# Substitutions in a minibinder against a Nocardioides SigE family sigma factor

The starting design was a 90-residue helical minibinder that rested its first two helices, and the loop between them, against a largely helical surface of a SigE family RNA polymerase sigma factor from Nocardioides.

Target sequence: MTTRRDQEFEEFVLAAWPRLRRAAYLLAHDSHDAEDLVQTALTRSYARWSAVRKEGAYSYVHRALVNAYIDTTRRRRPVPVEHVPERATDDDDTFEDRSELVDLLARLTPRERSIIVYRYYLDTPEKEVAERLGVAPGTVRSTASRALARVRADQERNPR

Starting design: SPIRILFRLWERPSDRSFVRNAGTYVEILKEELEEMEEEEGEELSEEEEEYIEDLRRLIELLRAARNDPEARAKAREFMRRYAEAEEAAQ

On binder helix 1, I5 lay against target D6, F9, E10 and Y46, and L9 against target F9, L42 and T43, while R4 formed a salt bridge with target E10. In the loop, binder S14 hydrogen-bonded to target D36. On helix 2, N21, T24, Y25 and I28 ran along target T40, T43, Y46 and A47.

All structures and outcomes described here were computed, and none was measured.

## Trial 1: R12→H

Binder R12, at the end of helix 1, had no stable contact with the target. With histidine in its place, predicted binding was essentially unchanged. H12 lay against target W17, and binder P2 reached target Y46, but these contacts brought no evident advantage. The starting design remained the parent sequence.

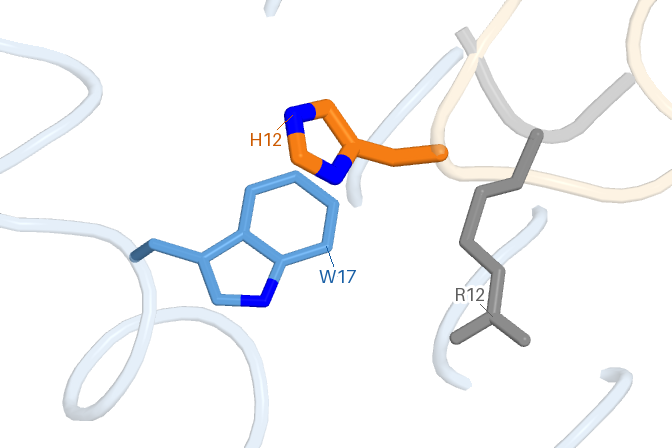
Close-up of R12→H, with the old side chain in gray laid onto the new pose, the new side chain in orange and target W17 in blue. In every panel, a dashed line is a polar contact in that particular model; the discussion ignores those that don't recur across predictions.

## Trial 2: E43→G/A65→G

Neither binder E43, in a loop, nor A65, in helix 3, engaged the target consistently. The double glycine variant was a better predicted binder and became the parent sequence. The glycines made no lasting target contact either, so the contacts did not explain the gain, and neither substitution could be credited alone.

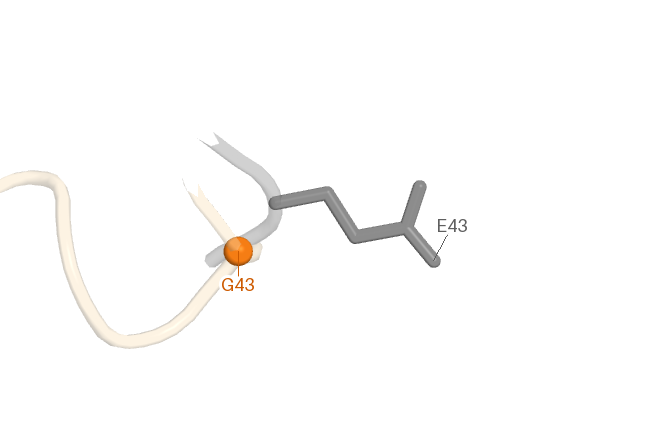
Close-up of E43→G, with the old binder laid onto the new pose and no target residue near enough to draw.

## Trial 3: P13→M

Binder P13 sat in the loop between helices 1 and 2, without a steady partner on the target. Methionine improved predicted binding and was carried forward. M13 and binder R12 both settled against target Q39, the backbone of binder S14 hydrogen-bonded to target D36, and binder E27 formed a salt bridge with target R48. Hydrogen bonds from binder L9 and S17 to Q39 were lost. Replacing the rigid proline may have let the loop fit more closely while supplying a longer side chain.

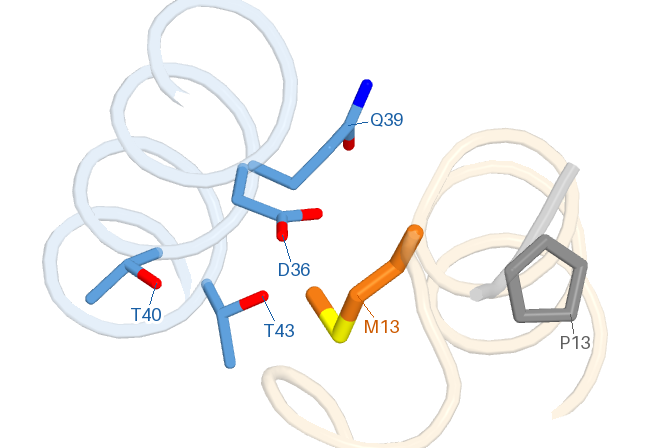
P13→M, shown with target D36, Q39, T40 and T43.

## Trial 4: I5→T

In helix 1, binder I5 nestled among target D6, F9, E10 and Y46. Threonine was predicted to be deleterious and was not kept. T5 still touched F9 and Y46 and hydrogen-bonded to E10, but no longer reached D6, and binder L9 lost its contact with target T43. The new hydrogen bond probably could not repay the loss of nonpolar surface beside the aromatic rings.

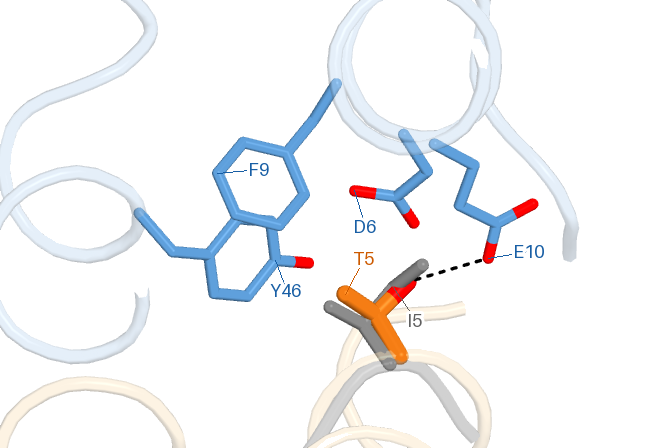
I5→T among target D6, F9, E10 and Y46.

## Trial 5: N21→L/Y25→L

On helix 2, binder N21 touched and hydrogen-bonded to target T40, and Y25 leaned on target T43. The two leucines greatly reduced predicted binding, and the parent sequence was retained. L21 contacted T40 and T43 without the hydrogen bond, while L25 only grazed T43. These threonines may suit partners that offer polar groups as well as packing, although the two substitutions were not separated.

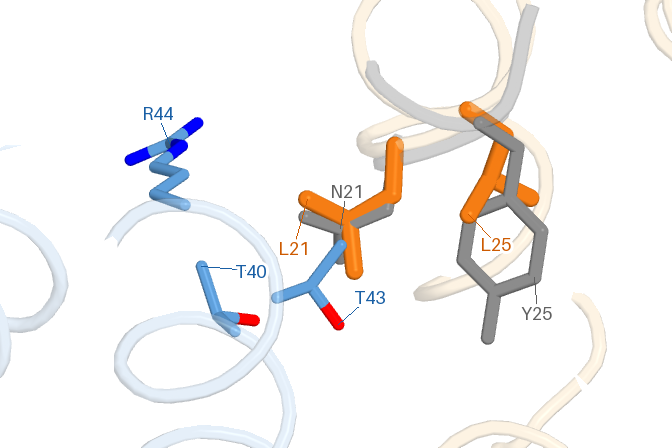
N21→L/Y25→L beside target T40, T43 and R44.

## Trial 6: R4→Y/I28→M

Binder R4, in helix 1, paired with target E10, and I28, in helix 2, covered target Y46 and A47. The variant was a far poorer predicted binder and was set aside. It could not be placed reliably on the target, leaving its contacts unknown. Tyrosine cannot form the salt bridge, and methionine is more flexible than isoleucine, so either change could have contributed.

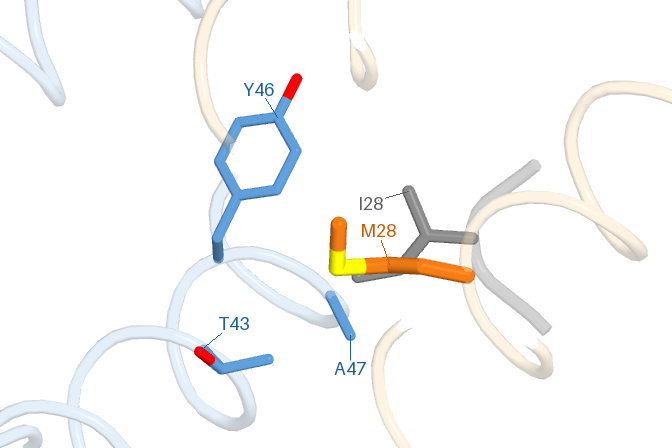
I28→M, shown with target T43, Y46 and A47.

## Trial 7: R12→A

In the parent sequence, binder R12 now lay against target W17 and Q39. Shortening it to alanine was predicted to be strongly deleterious, so arginine stayed. A12 touched Q39 but not W17, and binder P2 lost contact with target Y46. The long arginine side chain appeared to be useful for spanning W17 and Q39.

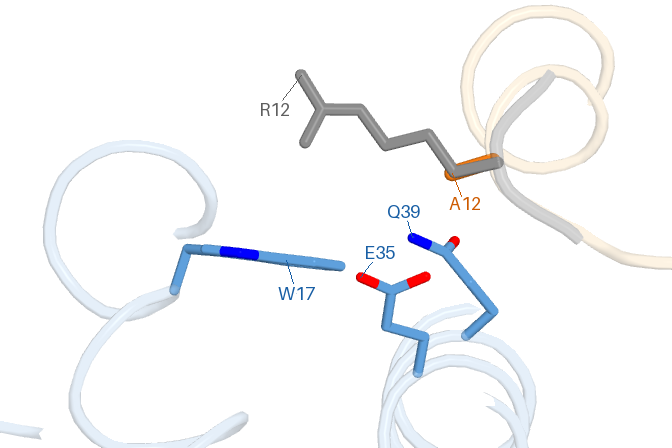
R12→A near target W17, E35 and Q39.

## Trial 8: L9→F/S17→N

Binder L9 sat against target F9, L42 and T43, while S17, in helix 2, touched target D36 and hydrogen-bonded to T40. Predicted binding was reduced, and neither substitution was adopted. The new phenylalanine kept the leucine's partners and added target Y46. N17 kept the serine's contacts and added a hydrogen bond to the D36 backbone. These contacts did not account for the decline, though either larger side chain might have crowded the interface.

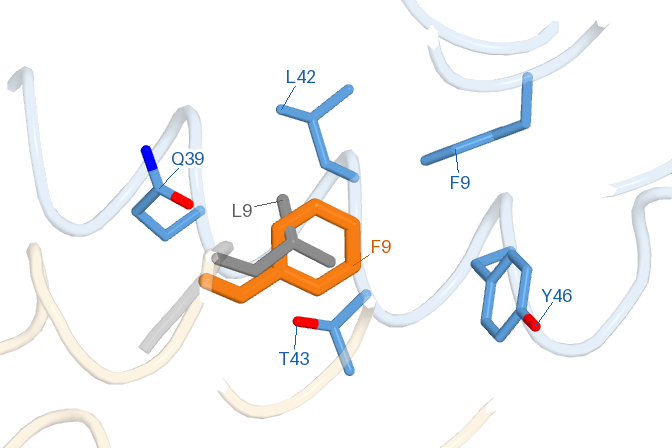
Binder L9→F with target F9, Q39, L42, T43 and Y46.

## Trial 9: R12→N/M13→Q

Binder R12 contacted target W17 and Q39, and the adjacent M13 also rested on Q39. Exchanging both for amides gave a poorer predicted binder, which was discarded. Q13 stayed against Q39, whereas N12 had no persistent target contact. Lost reach at position 12 was a plausible cause, but an effect of the more polar Q13 could not be excluded.

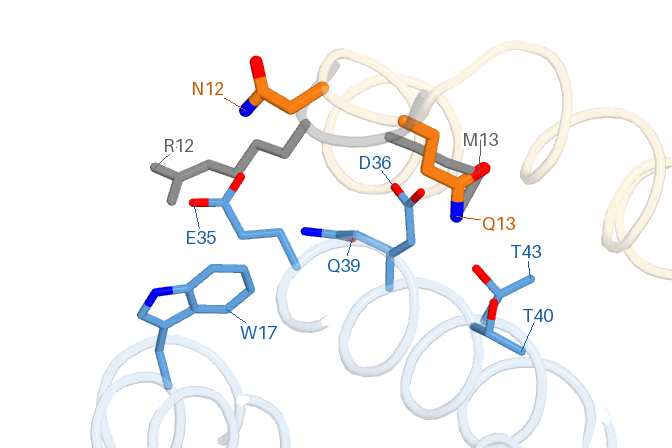
R12→N/M13→Q with target W17, E35, D36, Q39, T40 and T43.

## Trial 10: I5→Y/E86→D

Binder I5 occupied the site formed by target D6, F9, E10 and Y46, and E86, in helix 4, hydrogen-bonded to target T2. Predicted binding fell sharply, leaving the parent sequence in place. No dependable bound arrangement emerged. Tyrosine may have been too bulky for the site, or aspartate too short to reach T2, and the trial could not distinguish the two.

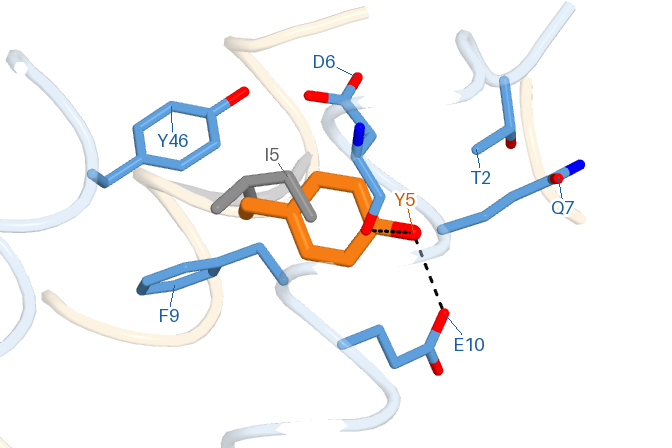
I5→Y with target T2, D6, Q7, F9, E10 and Y46.

## Trial 11: T24→E

Binder T24, in helix 2, abutted target T43. Glutamate was predicted to be deleterious and was not carried forward. E24 kept that contact and formed a salt bridge with target R44, and binder S17 and R20 gained polar contacts with target D36. However, binder L9 parted from T43, binder R12 from target Q39, and the binder S14 backbone from D36. These losses may have outweighed the new charge pairs.

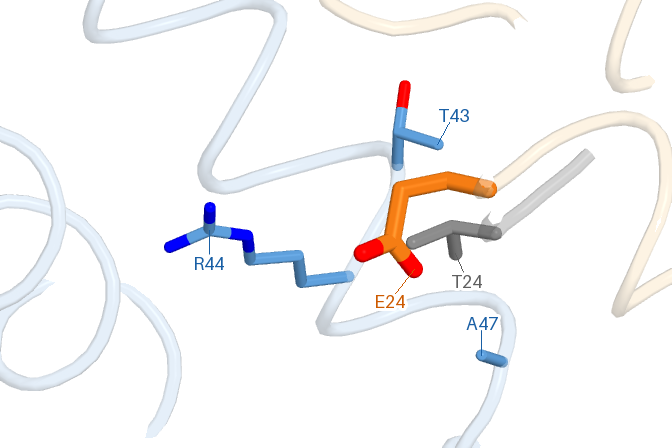
T24→E beside target T43, R44 and A47.

## Trial 12: S14→N

Binder loop residue S14 hydrogen-bonded to target D36 through both its backbone and its side chain. The asparagine variant was a much poorer predicted binder and was dropped. N14 kept only the side-chain bond. Binder S17 gained a bond to D36, and binder P2 left target Y46. The small serine probably let the loop backbone approach the carboxylate more closely.

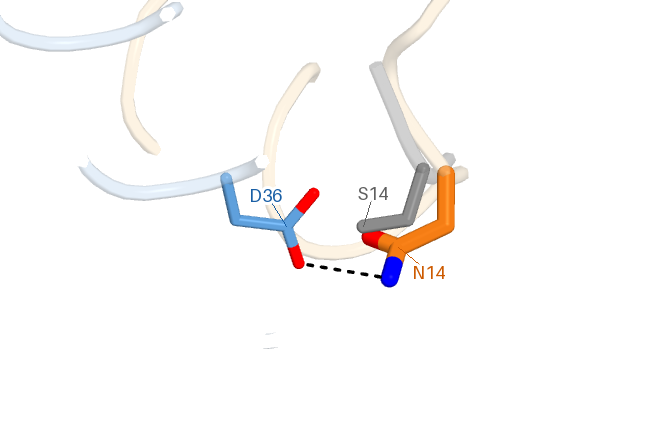
S14→N next to target D36.

## Trial 13: P2→A/M13→P

Binder P2, at the start of helix 1, touched target Y46, and M13 touched target Q39. Together the substitutions markedly reduced predicted binding, and both were rejected. A2 merely brushed target D6 and Y46, and P13 made no stable contact. Binder L9, R12 and E86 also lost contacts with target T43, Q39 and T2, respectively. A cost from restoring P13 would agree with trial 3, although P2→A may have added to it.

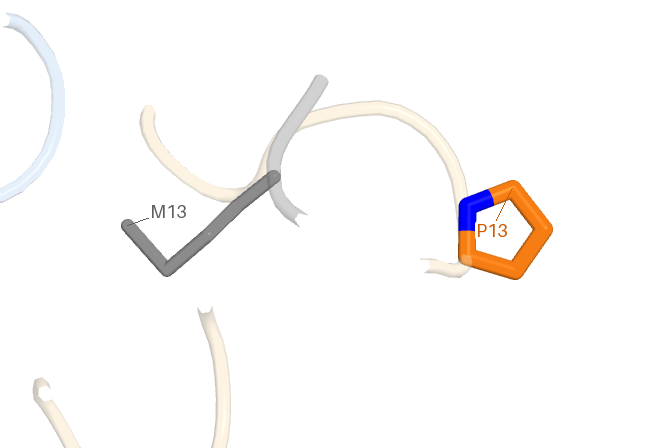
M13→P, with the old binder laid onto the new pose and no target residue near enough to draw.

## Trial 14: L6→N

Binder L6, in helix 1, made only glancing contact with target Y46. Asparagine was predicted to be highly deleterious, and leucine was retained. The variant's position on the target was uncertain. So slight an original contact did not explain so large an effect, but asparagine, which is polar and a poor helix former, may have unsettled the helix carrying I5 and L9.

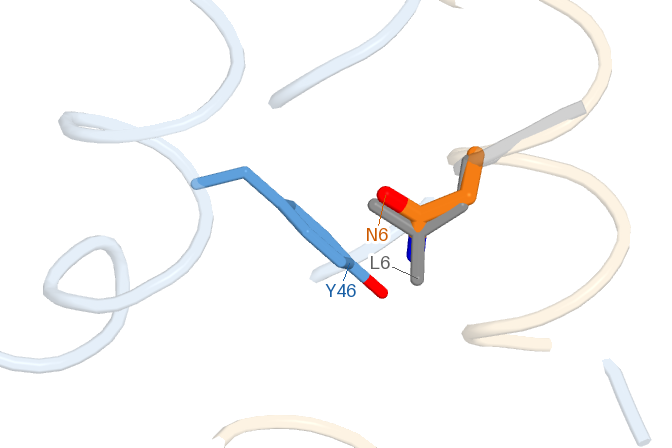
L6→N near target Y46, with the variant laid onto the earlier design's pose.

## Trial 15: R12→F

Binder R12 extended across target W17 and Q39. With phenylalanine there, predicted binding was greatly reduced, and the parent sequence stood. F12 scarcely reached Q39 and did not pack against W17. Binder P2 lost target Y46, and binder E27 lost its salt bridge with target R48. A rigid nonpolar ring apparently could not replace a long, flexible, charged side chain.

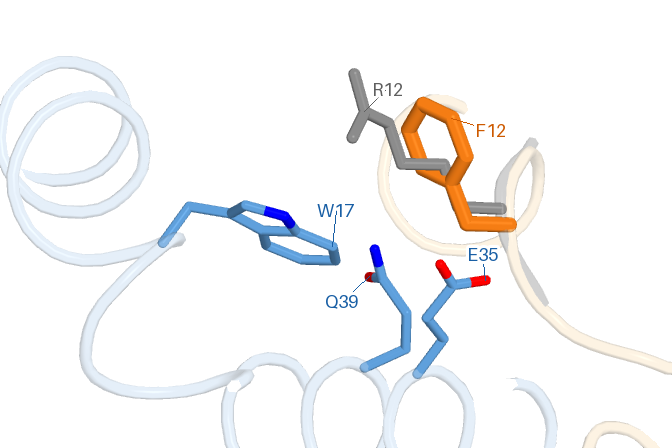
R12→F with target W17, E35 and Q39.

## Trial 16: S17→A

Binder S17 lay against target D36 and hydrogen-bonded to target T40. Alanine was predicted to be beneficial and entered the parent sequence. A17 still touched D36 but gave up the hydrogen bond, and binder L9 and E27 lost contacts with target F9 and R48, respectively. The contacts therefore offered no explanation, though alanine's strong helical preference may have steadied helix 2.

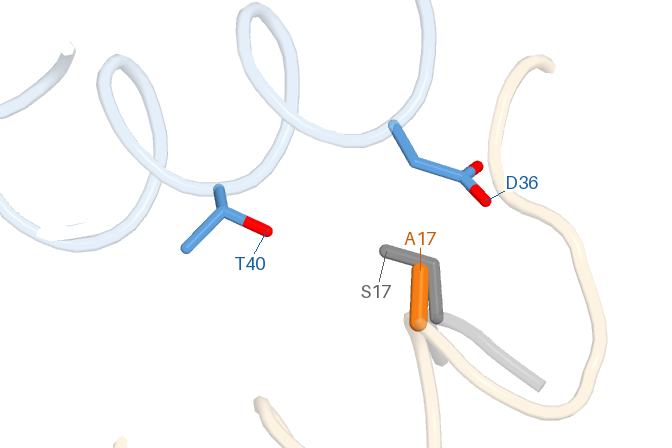
S17→A beside target D36 and T40.

## Trial 17: L6→M

Binder L6 now skimmed target T43 and Y46. Methionine gave a poorer predicted binder and was not retained. M6 held no steady target contact, and binder R20 came close to the like-charged target R75. Together with trial 14, this suggested that leucine's shape helped position helix 1 despite its marginal contact with the target.

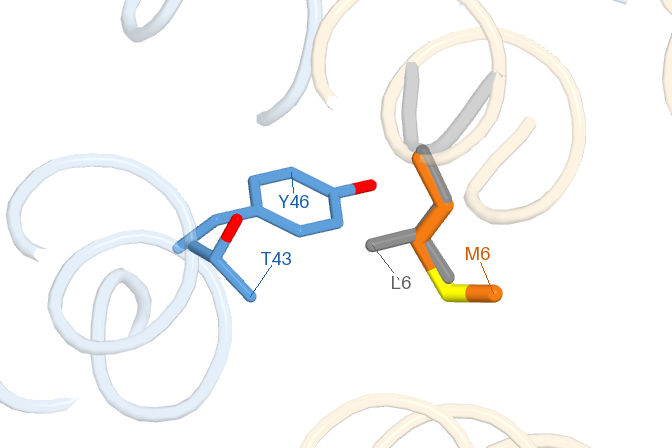
L6→M near target T43 and Y46.

## Final design

The best design came from trial 16 and carried P13→M/S17→A/E43→G/A65→G. It was a far better predicted binder than the starting design, and its interface was modelled with confidence.

Final sequence: SPIRILFRLWERMSDRAFVRNAGTYVEILKEELEEMEEEEGEGLSEEEEEYIEDLRRLIELLRAGRNDPEARAKAREFMRRYAEAEEAAQ

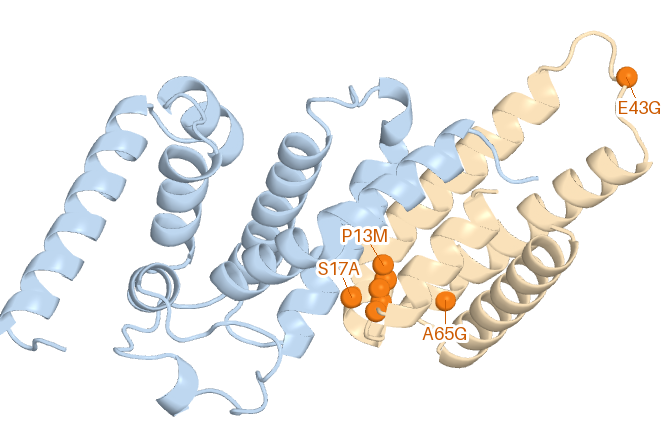
The final complex, with the target in pale blue, the binder in pale orange and the side chains that differ from the start as orange spheres.

## What the predictions favored

On binder helix 1, the predictions favored medium-sized, branched nonpolar side chains: I5 and L9 on the patch formed by target F9, L42, T43 and Y46, with L6 alongside. Arginines flanked them. R4 paired with target E10, and in the final design R12 spanned target W17 and Q39 and formed a salt bridge with E35.

In the loop, they favored methionine over proline at position 13, facing target Q39, and a small serine at 14 to bond with target D36. On helix 2, alanine was preferred to serine at 17, while N21 at target T40, T24 and Y25 at target T43, and I28 at target Y46 and A47 completed the interface. Evidence for binder positions 2, 4, 9, 21, 25, 28 and 86, and for the two glycines, came only from paired substitutions.

The predictions argued against threonine at binder position 5, asparagine or methionine at 6, alanine or phenylalanine at 12, asparagine at 14 and glutamate at 24. Pairs that placed an aromatic ring at 4, 5 or 9 also fared worse. An added hydrogen bond or salt bridge did not reliably improve predicted binding, particularly when the existing contacts of helix 1 and the loop were disturbed.